An exposed isoleucine on a short helix sits at the heart of this site on the target, a bacterial PTS system sorbose subfamily IIB component.

Target sequence: MIKMLRIDERLIHGQVAVVWSKALSITHIIVANNDVVNNELQITSMKIAVPDNIKFIARDVKDTINILNNPKAENLSMMVVVRNFKDALEIAKNVKNIEQVNVGNYGLLPVNKHKGKPQKKIDATVEVDDDDMKYIKEIAELNVPFDSQLTPDSSKKNFKKIYG

Starting design, an 85-residue minibinder: GPVTEKEKETVRYAVRDAVEDAAEQDPSLAVSAFRKIKDNGLPPKLKEFVMEELIEDIERAGLKHVEKVKKMFEEWKKEVEAANQ

Folding the sequences together gives this model.
Amino acid sequence: MIKMLRIDERLIHGQVAVVWSKALSITHIIVANNDVVNNELQITSMKIAVPDNIKFIARDVKDTINILNNPKAENLSMMVVVRNFKDALEIAKNVKNIEQVNVGNYGLLPVNKHKGKPQKKIDATVEVDDDDMKYIKEIAELNVPFDSQLTPDSSKKNFKKIYG
Amino acid sequence: GPVTEKEKETVRYAVRDAVEDAAEQDPSLAVSAFRKIKDNGLPPKLKEFVMEELIEDIERAGLKHVEKVKKMFEEWKKEVEAANQ
Repeated sequence: MIKMLRIDERLIHGQVAVVWSKALSITHIIVANNDVVNNELQITSMKIAVPDNIKFIARDVKDTINILNNPKAENLSMMVVVRNFKDALEIAKNVKNIEQVNVGNYGLLPVNKHKGKPQKKIDATVEVDDDDMKYIKEIAELNVPFDSQLTPDSSKKNFKKIYG
Repeated sequence: GPVTEKEKETVRYAVRDAVEDAAEQDPSLAVSAFRKIKDNGLPPKLKEFVMEELIEDIERAGLKHVEKVKKMFEEWKKEVEAANQ
């Protein structure tokens, strides 16, 4: 069961590895990103942030979809973390049984900034351009809850209602 | 060879995220993080740089395990020096 598909440009940090993992009783975390899989130092840094009782892997987006569609994954309590809305949409379109899609942090780091494109703040830690907004609207059209919420005790903004 | 500027930048971002975890949620993660760096297959110069950044960040955050991590770092340096002789 995929308890949460989270868009977080920081990928793994304490809000994900500790706070959300406790709130959702997570046993397995998958980071899905096509660039990270070849960055040993970055994978090591993410392992640093994950408590020892949680199993962690990093895979590209295609392999993540294959893993999540394997019947053996159905009994795991999983969090899937992506860096952007494009990858979130691709996973959400091709994987069943996602309980919710969540946005935590986006548009503040160089990896998700586009030179010369205007960005709009749509939540406290979420800044998007027009390309991002297209993916957000497509995710909001899916039959899955879609919210912006940084931590379990933070305000929840219903992106499905606003952009759906 | 020497640690590149790209590697230094990657390490600084990664360590800052780990310190934010330790400072906000569980200070014992700083000790666990050090052990994971120590036991990783990274080159010793990269390990040393990662460990130094971690120590600087936990000192800056005022975390209670900073002296323990410093002691672990000094013991690790002695182990590396002995292995190189």

That isoleucine, I48, shares its helix with target L41, T44 and S45. Nearby, a second target helix presents G14, V18 and V19, and a loop carries P51 and D52. All structures and effects described here are computed from models of the interface, not measured. Each step makes one or more substitutions in the binder and is compared with the parent, the best design so far.

## Step 1: L42M

L42M, in a binder loop, weakens predicted binding. The leucine rests against target T44, while the methionine variant cannot be placed reliably. A longer, more flexible chain may fit this spot less well, and leucine stays.

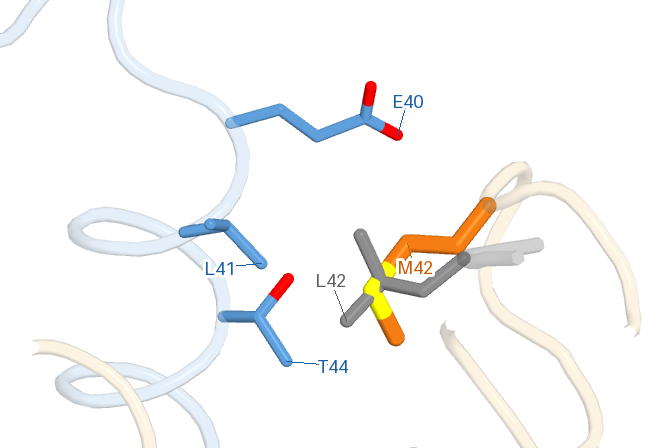
L42M near target E40, L41 and T44, with the old side chain gray, the new one orange and target residues blue. Here and below, any dashes link polar atoms that lie close in one sampled model; some don't hold up in repeat predictions, and the text doesn't count them.

## Step 2: T10V and K36W

With T10V in helix 1 and K36W in helix 2, predicted affinity is lower. In the parent, T10 touches target L41, while K36 lies against target I48, hydrogen-bonds to the backbone of K47 and V50, and forms a salt bridge with D52. The variant's pose is uncertain. Tryptophan cannot reproduce lysine's charged network, a plausible cause, though T10V may contribute. Neither is kept.

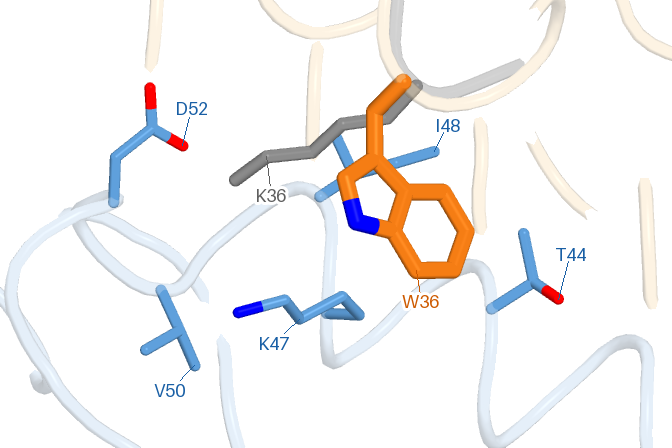
K36W beside target K47, I48, V50 and D52.

## Step 3: Q25Y and L29M

Q25Y in helix 1 and L29M in helix 2 together strengthen predicted binding. Tyrosine keeps glutamine's contacts with target V18 and V19 and adds G14. Methionine reaches target P51, whereas leucine only grazes V18. Either could help by covering more nonpolar surface, and both pass into the new parent.

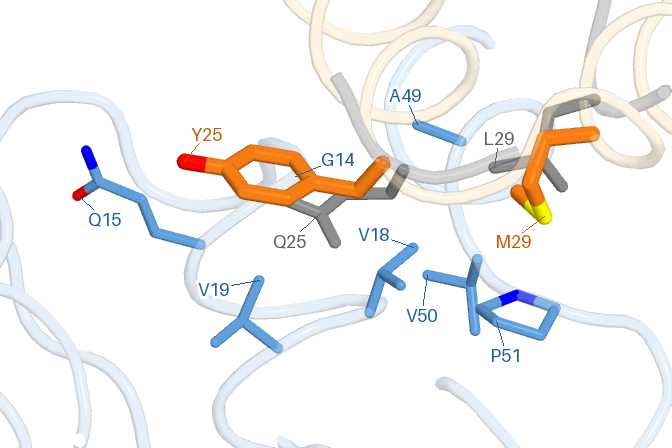
Q25Y and L29M with target G14, V18, V19 and P51.

## Step 4: E7R and Y25V

Pairing E7R with Y25V, both in helix 1, makes predicted binding far weaker. The parent's E7 leans on target L41, and its Y25 covers target G14, V18 and V19. No dependable pose emerges for the variant, so the charge reversal, the lost ring or both may be responsible. The parent stands.

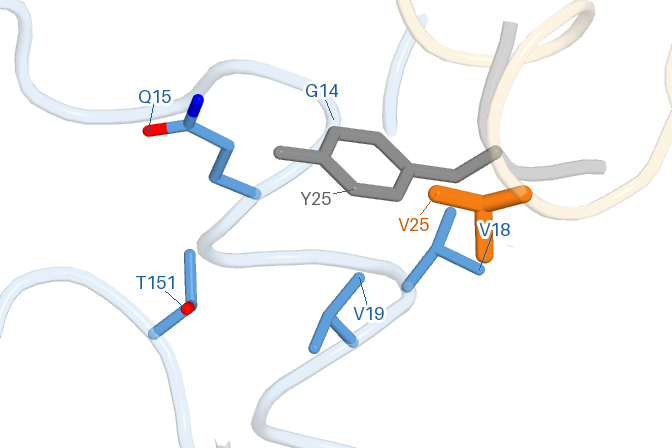
Y25V facing target G14, V18 and V19.

## Step 5: S32K

S32K in helix 2 lowers predicted affinity and is dropped. Serine only brushes target D52. Lysine could in principle pair with that acid, but the variant has no trustworthy placement, and the contacts leave the loss unexplained.

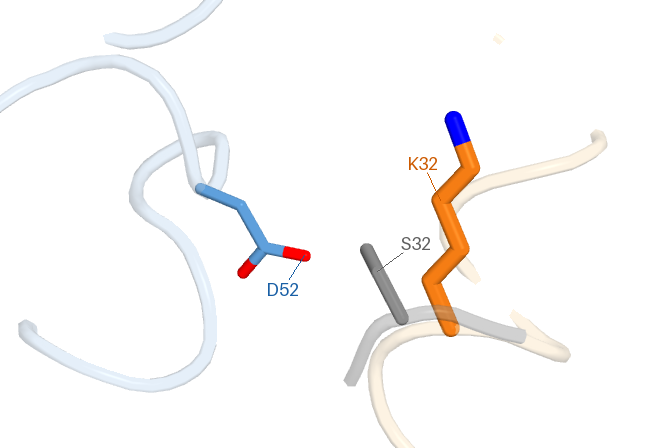
S32K next to target D52.

## Step 6: Y25F

After Y25F in helix 1, predicted binding is weaker. The substitution removes just the hydroxyl from the ring lying over target G14, V18 and V19. That group may matter in this parent, though the variant's geometry is too uncertain to show how. Tyrosine remains.

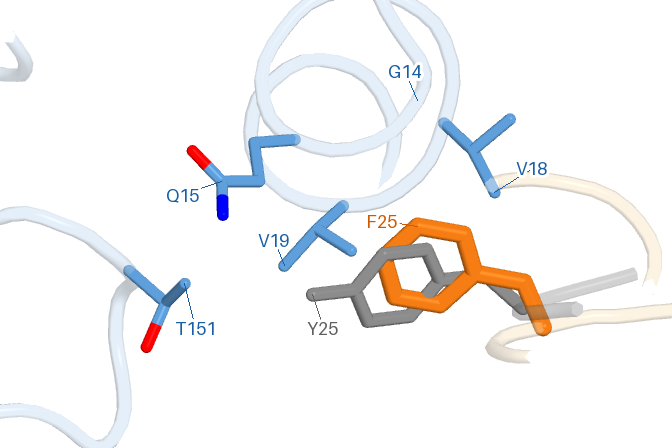
Y25F beside target G14, V18 and V19.

## Step 7: V15S

V15S, in helix 1, gives much lower predicted affinity. Valine meets target S45, and the serine variant lacks a reliable pose. A smaller, polar side chain probably gives up packing there or within the binder itself, so valine is retained.

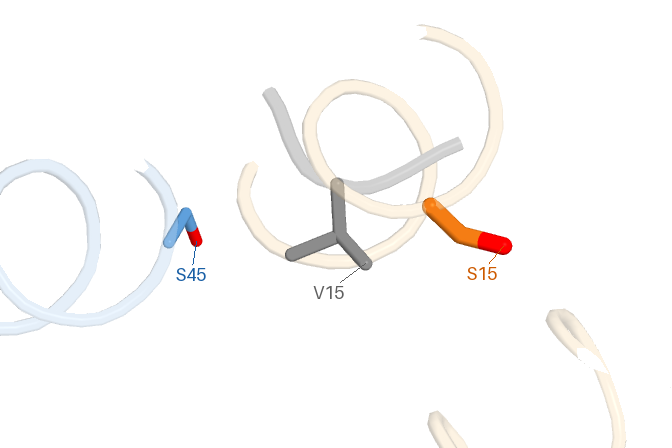
V15S near target S45, with the variant laid onto the parent's pose.

## Step 8: S32H

With S32H in helix 2, predicted binding is weaker, and the parent is unchanged. Serine sits at the fringe of target D52, while histidine's contacts cannot be assigned with confidence. Since lysine also fares poorly, this position may prefer a small side chain.

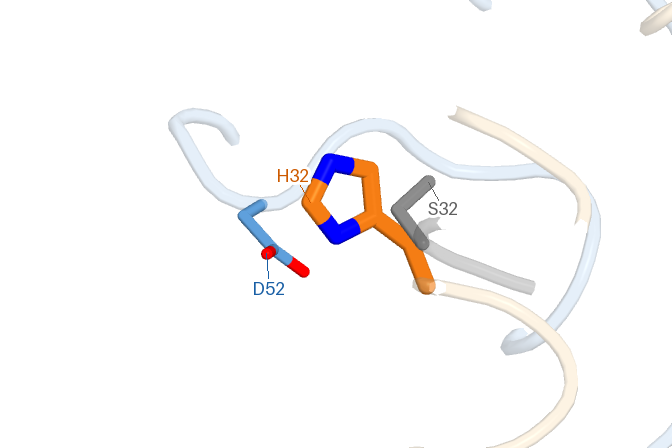
S32H next to target D52.

## Step 9: V50F

V50F, in the binder's helix 3, makes predicted binding far stronger. Valine has no consistent contact with the target, but phenylalanine reaches L41, T44 and I48. The ring appears to fill a gap over this largely nonpolar helix face, outweighing the packing lost between binder N40 and target T44. The variant becomes the parent.

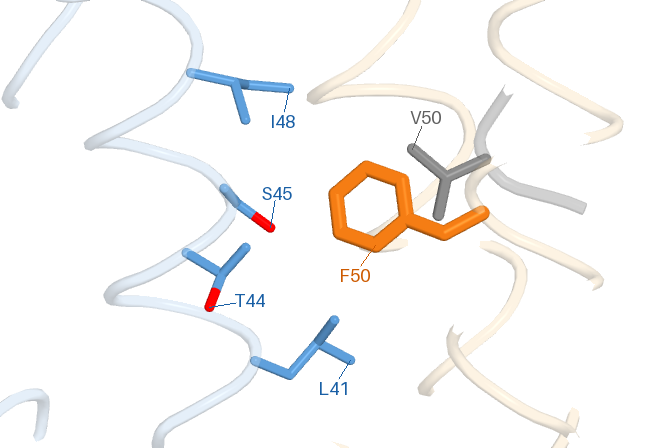
Binder V50F with target L41, T44, S45 and I48.

## Step 10: V11W and A14L

Combining V11W and A14L in helix 1 sharply lowers predicted affinity. In the parent, V11 touches target L41 and A14 touches target S45. The variant cannot be positioned with confidence. Both substitutions add bulk and may crowd the target helix, but their effects cannot be separated. Both are discarded.

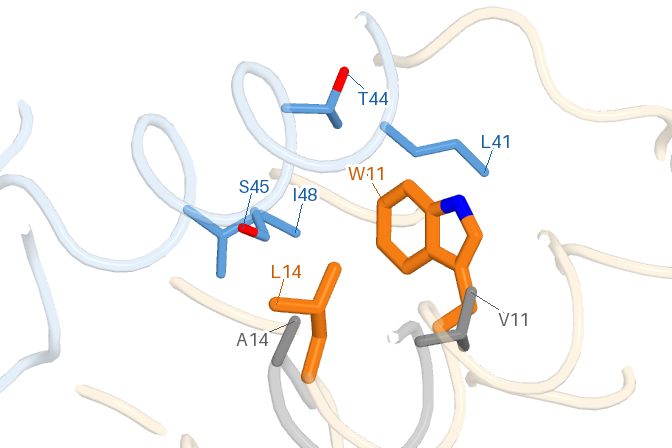
V11W and A14L facing target L41, T44, S45 and I48.

## Step 11: D21T

D21T in helix 1 raises predicted affinity and is carried forward. Aspartate touches target G14 and hydrogen-bonds to its backbone, whereas threonine keeps only the packing. Partly burying a charge may cost more than that hydrogen bond repays.

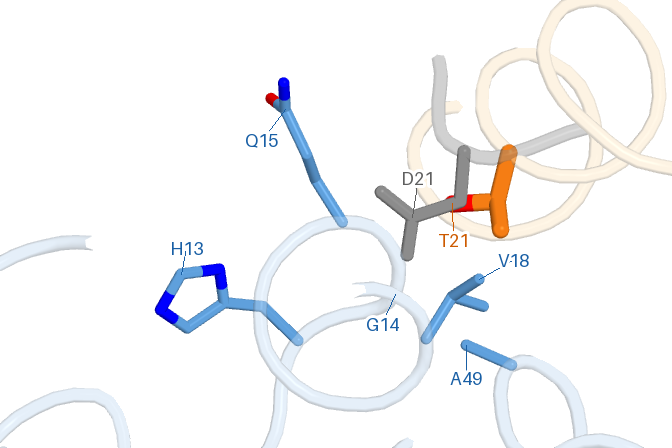
D21T near target H13, G14, Q15 and V18.

## Step 12: N40S

The loop substitution N40S strengthens predicted binding and joins the parent. Asparagine hydrogen-bonds to target T44, while serine simply rests against it. The smaller residue may let the loop settle more comfortably, though the contacts alone do not explain the gain.

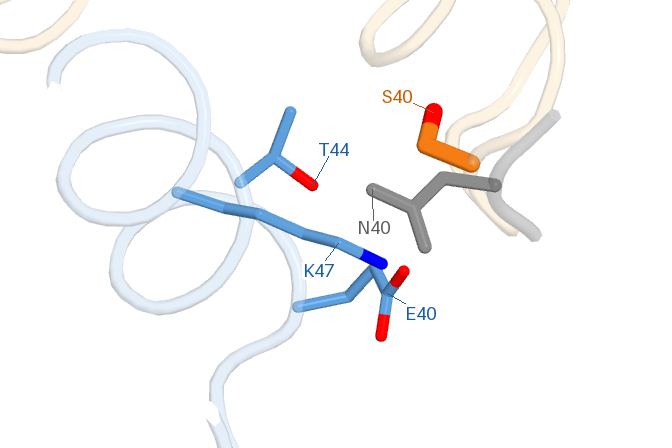
Binder N40S with target E40, T44 and K47.

## Step 13: Y13E and Y25F

Y13E with Y25F, both in helix 1, leaves predicted affinity about the same, and neither is adopted. Position 13 loses a glancing contact with target R10. At position 25, tyrosine touches target V18 in this parent, and phenylalanine adds Q15. The contrast with step 6 could reflect the changed parent or compensation by Y13E.

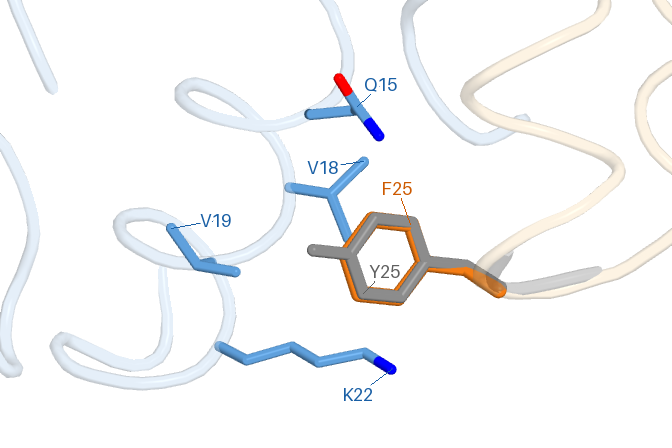
Y25F among target Q15, V18, V19 and K22.

## Step 14: T21I

With T21I in helix 1, predicted binding is essentially unchanged, so threonine stays. Isoleucine keeps the contact with target G14 and extends to Q15, V18 and A49, without any net benefit. This suggests that shedding aspartate's charge matters more here than adding nonpolar surface.

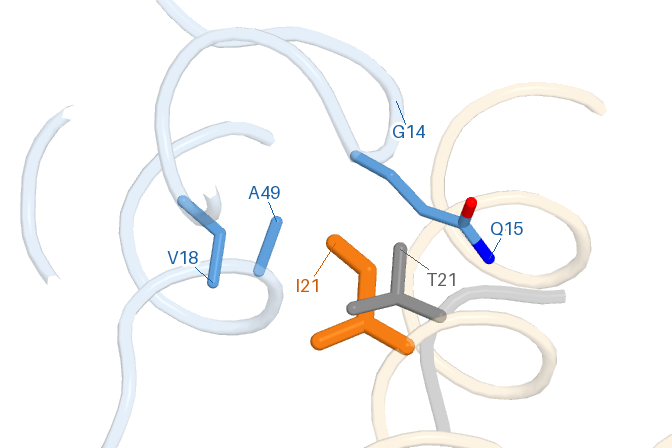
T21I with target G14, Q15, V18 and A49.

## Step 15: F50N

F50N in helix 3 leaves predicted binding far weaker. Asparagine keeps none of the ring's contacts with target L41, T44 and I48. Binder A18 and A33 also part from target I48, and K36 stops packing against target K47. New contacts, from binder A14 to target I48 and from binder T21 and M29 to target V18, do not compensate. As in step 9, a large nonpolar group seems needed to span the gap, and phenylalanine is retained.

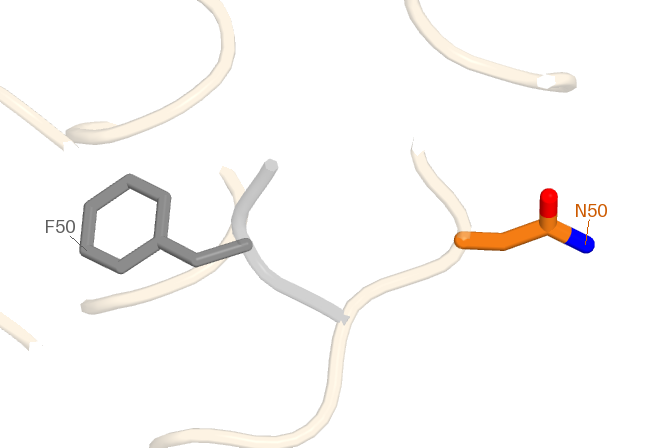
F50N, with the parent binder laid onto the variant's pose.

## Step 16: L42Y

L42Y in the loop gives far lower predicted affinity and is not kept. Leucine contacts target E40, L41 and T44, and tyrosine loses E40. Its neighbours suffer too: binder G41 loses its backbone hydrogen bond to target E40, binder S40 leaves target T44, and binder L46 leaves target L41. The bulky ring probably displaces the loop.

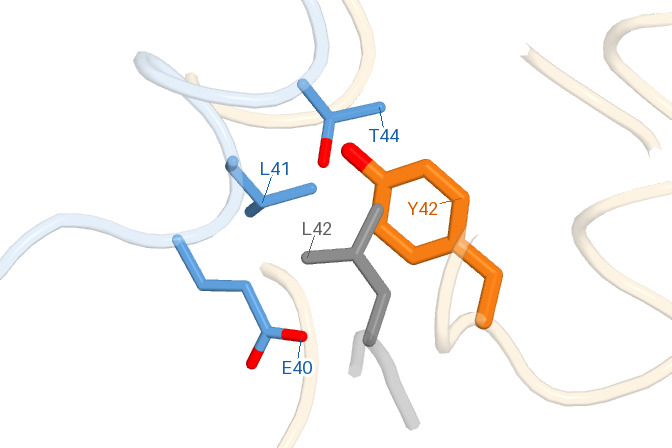
L42Y beside target E40, L41 and T44.

## What this target wants

The best design carries D21T, Q25Y, L29M, N40S and V50F, and its predicted binding is far stronger than the starting design's, with a confidently modelled interface.

Final sequence: GPVTEKEKETVRYAVRDAVETAAEYDPSMAVSAFRKIKDSGLPPKLKEFFMEELIEDIERAGLKHVEKVKKMFEEWKKEVEAANQ

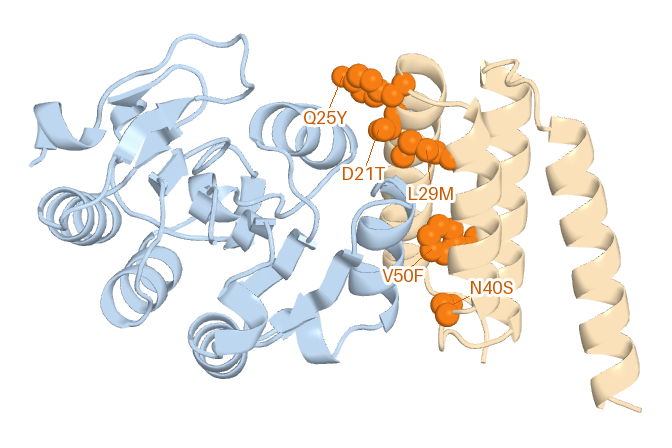
The final complex, with the target pale blue, the binder pale orange and side chains that differ from the start as orange spheres.

Above all, the predictions favor close nonpolar cover of target L41, T44 and I48. Phenylalanine at binder position 50 spans that face, and leucine suits position 42 better than methionine or tyrosine does. Around them, binder E7, T10 and L46 meet target L41, while the small A14, A18 and A33 sit against the same target helix.

At one edge, the favored design keeps K36, whose amine engages the target backbone and D52, along with serines at binder positions 32 and 40. Toward target G14 and V18, the predictions prefer an uncharged threonine or isoleucine at position 21. They also favor Y25 together with M29, which reaches target P51.

They disfavor a small or polar residue at binder position 50, serine at 15, and lysine or histidine at 32. The pairs T10V with K36W, E7R with Y25V, and V11W with A14L also lower predicted affinity, though no member can be blamed alone.